# Minibinder design against a DUF4102 domain-containing protein from Comamonadaceae

Target sequence: MLFDARAAKALKQGEHIVVQGCPGLGLEATASTKSWTYRYRSLADSAKLKQVKLGQWPAMSPAQAAAEWQAARDLREQGRDPADERKLARKALAQPVAQVYTLARLVDDYAARYLMVNREARGARNIEQRLRNAISGRESTSVAEVGRSFVYGVIEGLADRPVLAKSVKTEMAAAWRVGLESGRIPDGMPNWWAERTSHKLRSKGAVRDGKHKGTSKRVRARPGPAPSRW

Starting binder: SSEEDREAKERIREAFARYWEAFQAAKTDEEKLEAFQRLIEVFREIVDEYPSLRSLESVYRYLNFAAQAFPPDQTQSLISEAFRPQ

Folding the sequences together gives this model.
Amino acid sequence: MLFDARAAKALKQGEHIVVQGCPGLGLEATASTKSWTYRYRSLADSAKLKQVKLGQWPAMSPAQAAAEWQAARDLREQGRDPADERKLARKALAQPVAQVYTLARLVDDYAARYLMVNREARGARNIEQRLRNAISGRESTSVAEVGRSFVYGVIEGLADRPVLAKSVKTEMAAAWRVGLESGRIPDGMPNWWAERTSHKLRSKGAVRDGKHKGTSKRVRARPGPAPSRW
Amino acid sequence: SSEEDREAKERIREAFARYWEAFQAAKTDEEKLEAFQRLIEVFREIVDEYPSLRSLESVYRYLNFAAQAFPPDQTQSLISEAFRPQ
């Protein structure tokens, strides 16, 4: 594949570069972007010309564009239309999520997938009960709301029982890891249950919290757990 | 390719990490929603640069998770409008 980076840099709105050695692959410029496109004839109607955007230059290199171009051609060789496939897949991905991943569900998953496998039945039920007691009143809270101040508030609520507090912290940290491994908790969310006390003291939520509501776990009189409360 | 998927995945993860810092630092529900809207904008840019289905799937996974921290009527239209097929 031959690609001239100097010509790509100079490419002006409305212009395009045809990539030699990659039929249908080109680089097209708009006012603000330069996009790799693959143009091809429709499998359903060879008189119809179709195209797909593969990526943007320079974020997508010429080698990366050629790889995406080849993948789209492979689909066509299998009788599948790349543009139609993308449209259908985008529509399927746009469907609403059916269920909230709550603290109750996190404990359910941990109990079923880890505790019952790795512990005696009585010991597993004791740990499970400790966790369910610790999240009482917060069962419906999404794990998407479980930040540092939330975790700190749960553990502080057990401060008069330090052995229990340490146990809850340890087991919730393990439950969080199960959530991460299963993909129910996305990468990039810290496991605040696993943070050491010295980190909590040094970071002292107050530096970040700006004085309240970041402590969404502060207990107030309420009829029961409400979803998505801070 | 797997290299492109890895690059897009890392950029998506980094954008989500910045969102999460902003979400935790927010003092009001409005500031939290603003952080969510900024996340949507960054994710759109990434999908424009890496329009693979894997990138889009990753973006939806993060957004659907983050949306759980908000009333559904606040976020569903924001997500659907930002990524509406056309």
């Amino acid at each position: 594949m031959l690609f001239d980076a100097r010509a790509a840099k100079a490419l002006k709105q409305g212009e395009h570069i045809v990539v030699q050695g990659c039929p249908g692959l080109g680089l097209e410029a708009t006012a603000s972007t330069k996009s790799w496109t693959y143009r091809y004839r429709s499998l359903a109607d060879s008189a119809k010309l179709k195209q797909v955007k593969l990526g943007q230059w320079p974020a997508m290199s010429p080698a990366q564009a050629a790889a995406e171009w080849q993948a789209a051609r492979d689909l066509r060789e299998q009788g599948r239309d790349p543009a139609d496939e993308r449209k259908l897949a985008r529509k399927a991905l746009a469907q609403p999520v059916a269920q909230v991943y709550t603290l109750a569900r996190l404990v359910d998953d941990y109990a079923a997938r880890y505790l019952m496998v790795n512990r005696e039945a009585r010991g597993a039920r004791n740990i499970e009960q400790r966790l369910r007691n610790a999240i009482s009143g917060r069962e419906s809270t999404s794990v998407a709301e479980v930040g540092r101040s939330f975790v700190y508030g749960v553990i502080e609520g057990l401060a008069d029982r330090p052995v229990l507090a340490k146990s809850v912290k340890t087991e919730m940290a393990a439950a969080w890891r199960v959530g991460l491994e299963s993909g129910r908790i996305p990468d990039g969310m810290p496991n605040w249950w696993a943070e050491r006390t010295s980190h909590k003291l040094r970071s002292k939520g107050a530096v970040r919290d700006g004085k309240h509501k970041g402590t969404s776990k502060r207990v107030r009189a309420r009829p029961g757990p409400a979803p998505s409360r801070w | 390719s797997s290299e492109e998927d890895r690059e897009a995945k890392e950029r998506i993860r980094e954008a989500f990490a910045r969102y999460w810092e902003a979400f935790q630092a927010a003092k009001t529900d409005e500031e939290k929603l603003e952080a969510f809207q900024r996340l949507i904008e960054v994710f759109r840019e990434i999908v424009d640069e890496y329009p693979s289905l894997r990138s889009l799937e990753s973006v939806y996974r993060y957004l659907n998770f983050a949306a759980q921290a908000f009333p559904p009527d606040q976020t569903q239209s924001l997500i659907s409008e930002a990524f509406r097929p056309q």

All structures and effects on binding described here came from computed models of the complex, not from measurements.

## Hydrophobic contacts along binder helices 1 and 3

Trial 1 combined F16I, F65Y and F83H, and the predicted consequence for complex formation was a large loss. In the starting design, the first template, binder Phe16 and Phe65 both lay against target Pro186 and Met189. Phe65 also met target Val143 and Ala144, while the backbone of binder Phe83 hydrogen-bonded to target Arg90. The variant had no reliable pose. A hydroxyl at position 65 may have suited that nonpolar patch poorly, but no mutation was tested alone.

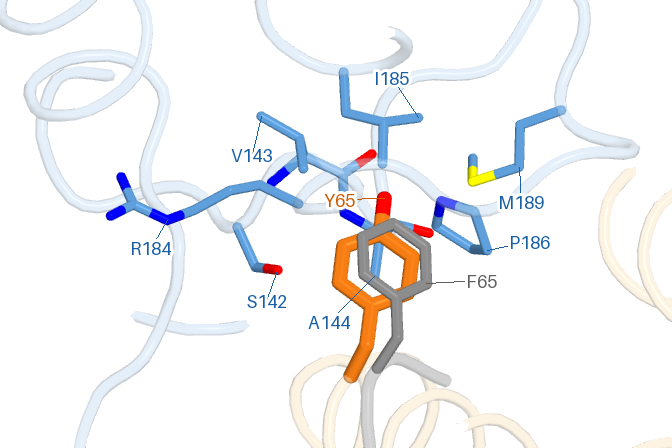
F65Y overlaid on the template's pose near target Val143, Ala144, Pro186 and Met189, with the old side chain gray, the new one orange and target residues blue. The close-ups each come from a single predicted structure, whose polar contacts are dashed; a bond that most other predictions lack is treated as absent in the text.

In trial 2, K9A, D29E and L56F together were predicted to hurt binding. Binder positions 9 and 29 made no lasting contact before or after. Phe56 kept the leucine's contacts with target Arg90 and Leu93 and added Ala89, but binder Arg13, Phe16 and Ala69 each lost a partner. The bulkier ring may have nudged the binder out of place.

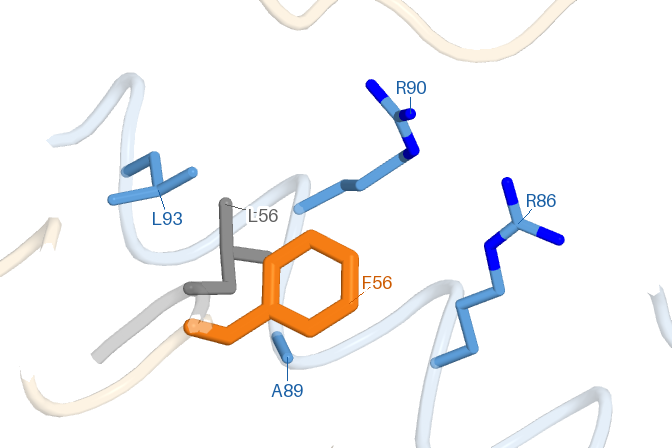
L56F beside target Ala89, Arg90 and Leu93.

When Y62W was made in trial 3, the binder's predicted affinity slipped. Binder Tyr62 had rested on target Pro186 and Asp187 and hydrogen-bonded to the Asp187 backbone. Tryptophan touched Pro186, Gly188 and Met189 but lost that bond, suggesting that extra ring surface could not replace a well-placed hydroxyl.

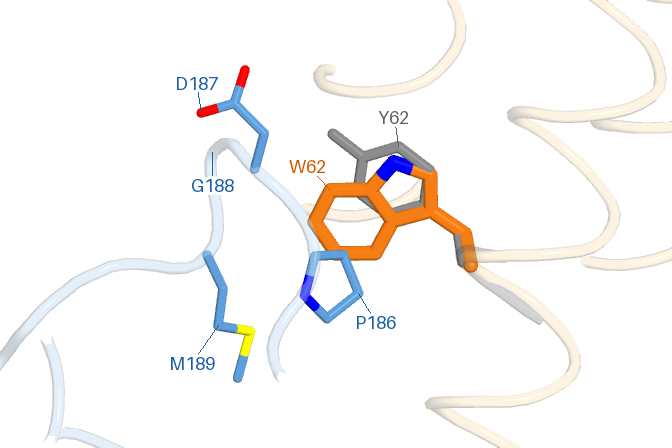
Y62W beside target Pro186, Asp187, Gly188 and Met189.

## Around the target's Ser142 and Asp187

Trial 4 introduced Q68R, at a heavy predicted cost to complex formation. Binder Gln68 had touched target Val100 and hydrogen-bonded to Ser142 and the Tyr101 backbone. With arginine, no dependable pose emerged. A glutamine amide both donates and accepts hydrogen bonds, an arrangement that the longer, charged, donor-only side chain probably could not reproduce.

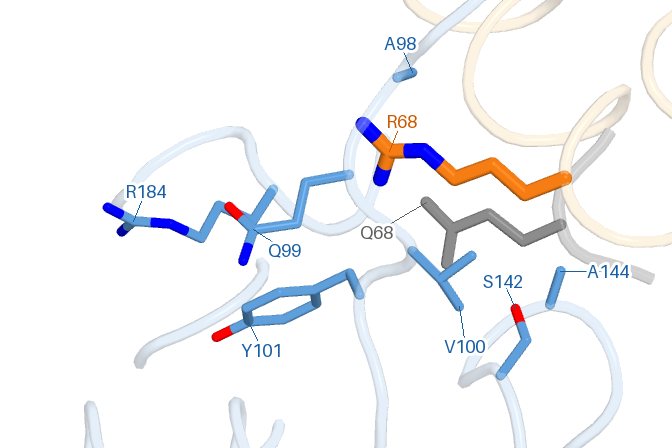
Q68R near target Val100, Tyr101 and Ser142.

The R13L change in trial 5 helped binding in the model, and the variant became the template. Binder Arg13 had leaned on target Asp187 without forming a salt bridge, and leucine kept that contact. Nearby, binder Phe16 exchanged target Pro186 for Gly188. The contacts did not clearly explain the gain, although leucine may have offered similar packing with less flexibility to give up.

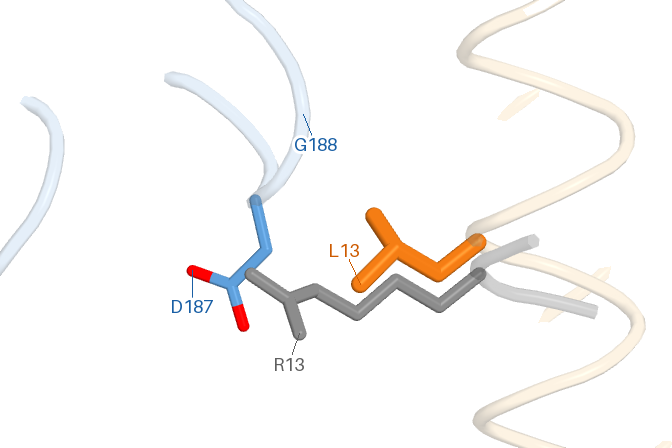
R13L beside target Asp187 and Gly188.

With L13Y, E57A and Y62D in trial 6, expected affinity fell sharply. The binder adopted a different pose, in which its Tyr13 reached target Gly188 as well as Asp187. Binder Ala57 lost the glutamate's contact with target Leu93 and only grazed Leu88 and Ala92. Binder Asp62 kept target Pro186 but lost the bond to Asp187. A carboxylate is a poor partner for an acidic loop, though its share of the loss was unknown.

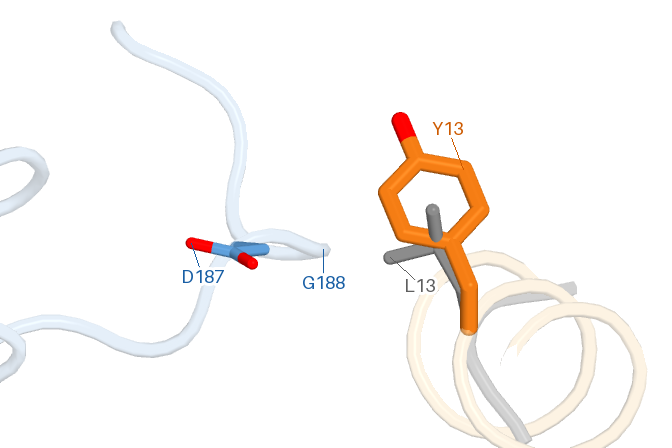
L13Y near target Asp187 and Gly188, with the earlier binder overlaid on the new pose.

Trial 7 tested Y62F alone, and the computed result was a large loss of binding. Binder Phe62 still met target Pro186 but no longer touched or bonded to Asp187, and binder Leu13 lost Asp187 too. Because only a hydroxyl had been removed, this was the clearest evidence that the tyrosine's hydrogen bond held this part of the interface together.

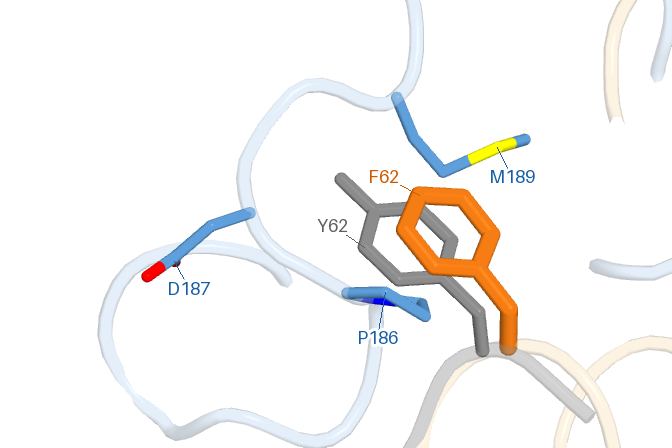
Y62F beside target Pro186, Asp187 and Met189.

## The target's helices and the segment from Ala144 to Gly147

In trial 8, E4R, Y60F and I79L jointly improved predicted binding and gave the next template. Binder Arg4 settled against target Met60 and Gln64, which the glutamate had only brushed. Binder Phe60 kept target Leu93 and traded Ala94 for Ala92, while Leu79 picked up Ala94, where isoleucine had made no steady contact. Binder Leu56 and Glu57 lost target Leu93. Nonpolar side chains plausibly suited this alanine- and leucine-rich helix, and arginine the neighborhood of acidic target Glu68, but the contributions could not be separated.

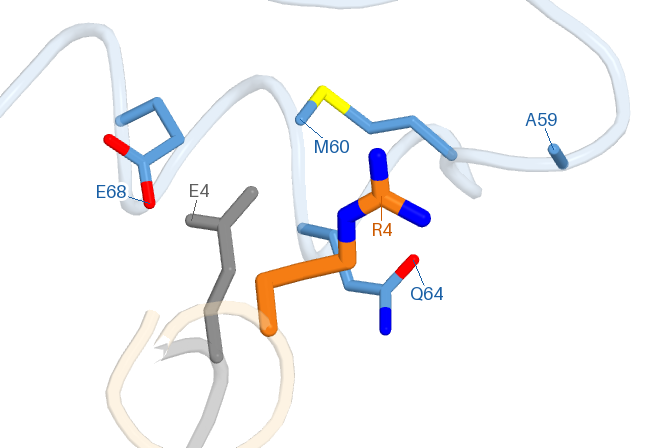
E4R near target Met60, Gln64 and Glu68.

When W20Q was made in trial 9, predicted affinity was roughly preserved. Binder Trp20 had covered target Ala144 through Gly147, along with Met189. In a shifted pose, glutamine touched Gly147 and hydrogen-bonded to the Ala144 backbone. Binder Tyr19 and Glu21 gained bonds to target Glu145 and the Arg148 backbone, respectively, while binder Gln24 lost its bond to that backbone. The new polar contacts may have offset the lost packing. The template kept Trp20.

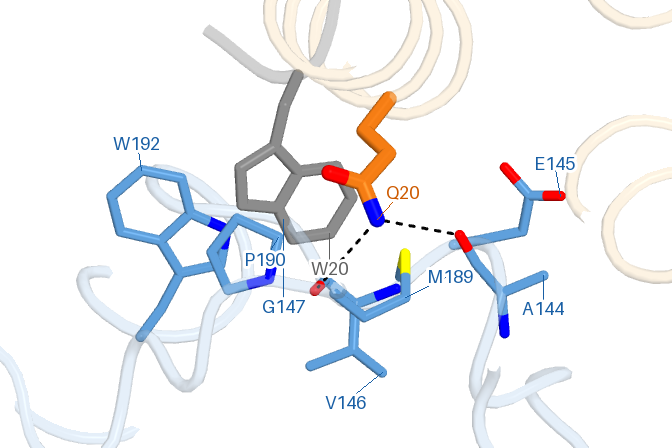
W20Q beside target Ala144, Glu145, Val146, Gly147 and Met189.

Trial 10 brought together F60P, A67W and A69Y, with a large predicted loss in complex formation. Binder Phe60 had lain on target Ala92 and Leu93, while binder Ala67 grazed target Val97 and Ala69 grazed Ala144 and Glu145. The variant found no convincing pose. Proline could have distorted binder helix 3, or the large rings could have crowded spaces that fitted alanine.

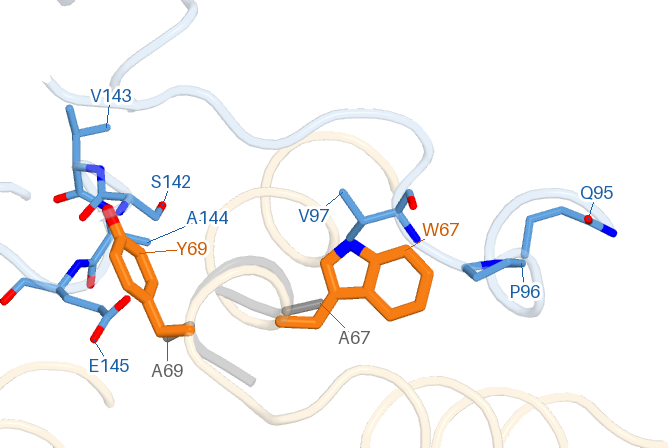
A69Y and A67W overlaid on the template's pose near target Val97, Ala144 and Glu145.

The R4Y, Y62F and A67K changes in trial 11 badly hurt modelled binding. They replaced the binder residues touching target Met60 and Gln64, Pro186 and Asp187, and, lightly, Val97. The binder could no longer be placed reliably. Y62F had already been costly alone, so the result said little about the other two mutations.

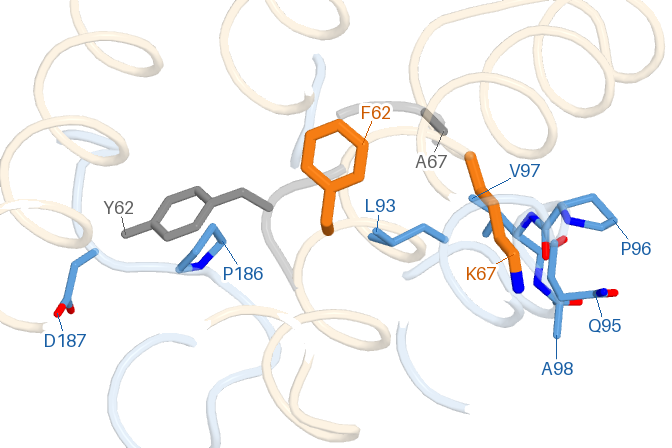
Y62F and A67K overlaid on the template's pose near target Val97, Pro186 and Asp187.

With L53R, V59P and N64P in trial 12, predicted affinity dropped steeply. Binder Leu53, Val59 and Asn64 had touched target Glu85, Leu93 and Val97, respectively, and the variant lacked a trustworthy pose. Proline has no backbone amide hydrogen to donate, so two of them probably disrupted helix 3, obscuring any effect of the arginine.

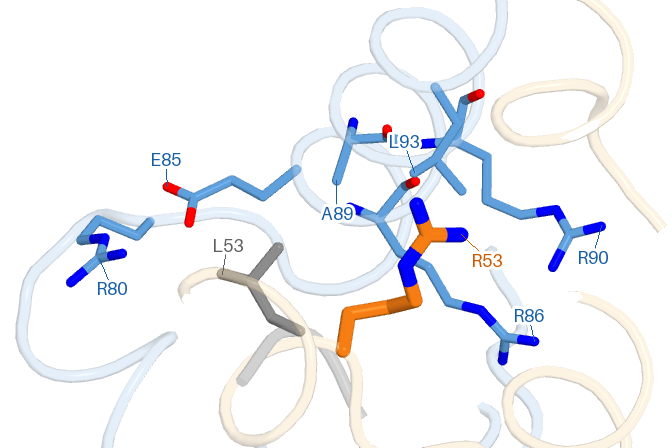
L53R overlaid on the template's pose near target Glu85, Arg86, Ala89 and Arg90.

## The target's exposed backbone and neighboring surfaces

Trial 13 combined Q24E, N64Q and P72Q for a predicted gain in binding, and all three entered the template. Binder Glu24 kept the glutamine's bond to the target Arg148 backbone, packed against Gly147 and Trp192, and hydrogen-bonded to Trp192. Binder Gln64 replaced the asparagine's packing on target Val97 with backbone bonds to Gln95, Pro96 and Ala98. Binder Gln72 bonded to the target Val97 backbone, whereas proline had made no lasting contact. Loops leave backbone groups available for pairing, which probably suited these long polar side chains, though none was tested separately.

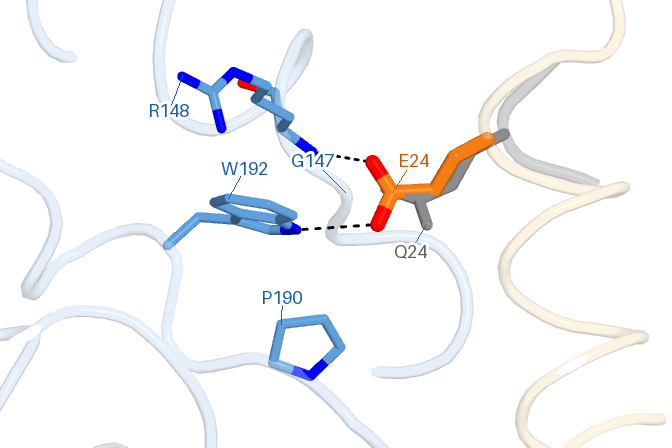
Q24E beside target Gly147, Arg148 and Trp192.

In trial 14, K9W, F60Y and R61E were predicted to hurt binding severely. Binder Lys9 had had no steady partner, Phe60 had packed against target Ala92 and Leu93, and Arg61 had bonded to the target Gly183 backbone. No credible pose remained. Earlier templates had tolerated Tyr60, so suspicion fell more on the added tryptophan or on glutamate, which cannot donate a hydrogen bond to a backbone carbonyl.

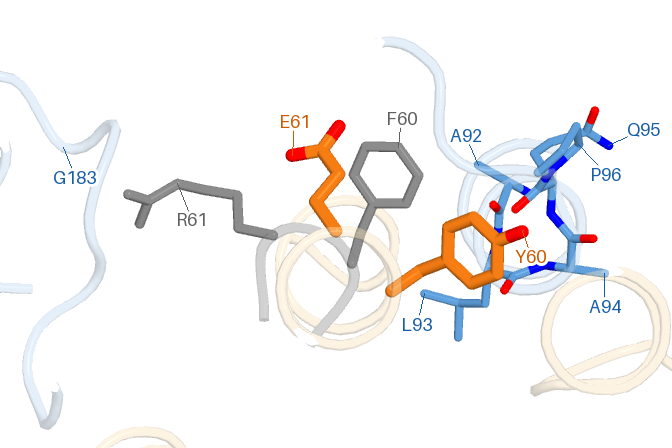
R61E and F60Y overlaid on the template's pose near target Ala92, Leu93 and Gly183.

When R4L, F16R and A67I were made in trial 15, computed affinity fell a long way. Binder Leu4 and Ile67 touched the same target residues as their predecessors. Binder Arg16 gave up the phenylalanine's packing on target Gly188 and Met189 for a bond to the Asp187 backbone. Binder Leu13 also lost target Asp187, and binder Asp48 lost its salt bridge with target Arg90. Uncovering Met189 was a plausible but unproven cause.

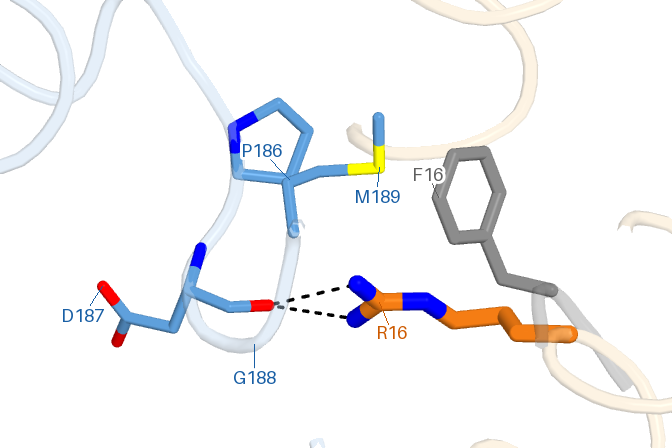
F16R near target Asp187, Gly188 and Met189.

Trial 16 made L13V, and the predicted consequence was weaker binding. Binder Val13 touched target Asp187 just as leucine had, so the contacts offered no explanation. Valine is shorter and less favorable in a helix, and either property might have mattered.

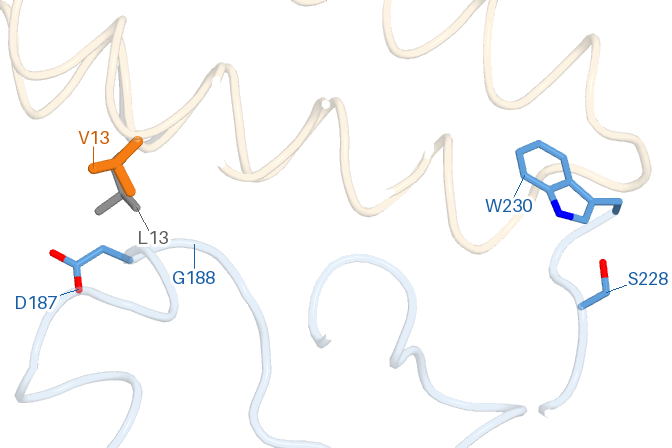
L13V near target Asp187 and Gly188.

## The interface as a whole

The best design came from trial 13 and carried E4R, R13L, Q24E, Y60F, N64Q, P72Q and I79L. It had a confidently modelled interface and was predicted to bind far better than the starting design.

Final binder: SSERDREAKERILEAFARYWEAFEAAKTDEEKLEAFQRLIEVFREIVDEYPSLRSLESVFRYLQFAAQAFPQDQTQSLLSEAFRPQ

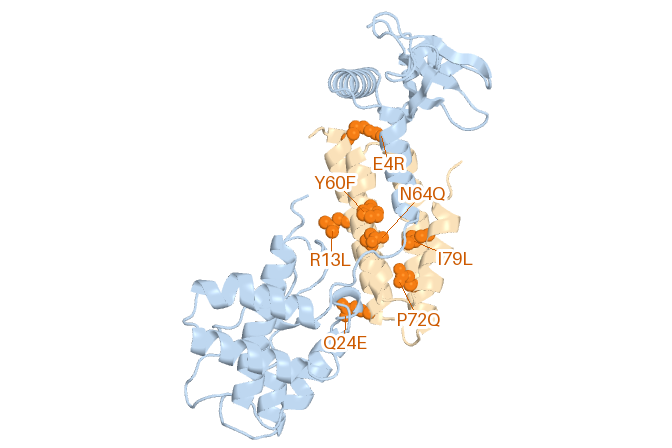
The final complex, with the target pale blue, the binder pale orange and side chains that differ from the start shown as orange spheres.

The single mutations gave the firmest guidance. The predictions favored binder Tyr62, with its hydroxyl available to the target Asp187 backbone, and binder Gln68, pairing with target Tyr101 and Ser142. At binder position 13, leucine was preferred to arginine or valine. Position 20 accepted either tryptophan or glutamine.

Grouped mutations gave more tentative support to binder Phe16 and Phe65 over the patch around target Met189, and to nonpolar Leu56, Phe60 and Leu79 along the helix bearing target Leu93. They also favored binder Arg4 near target Met60, Arg61 at the target Gly183 backbone, Glu24 beside target Arg148 and Trp192, and glutamines at binder positions 64 and 72 facing the target's Gln95–Ala98 loop.

The predictions argued most clearly against replacing binder Tyr62 or putting arginine at position 68. Less certainly, they disfavored prolines within helix 3, bulky replacements for binder Ala67 and Ala69, and extra polarity against the target's Met189 patch.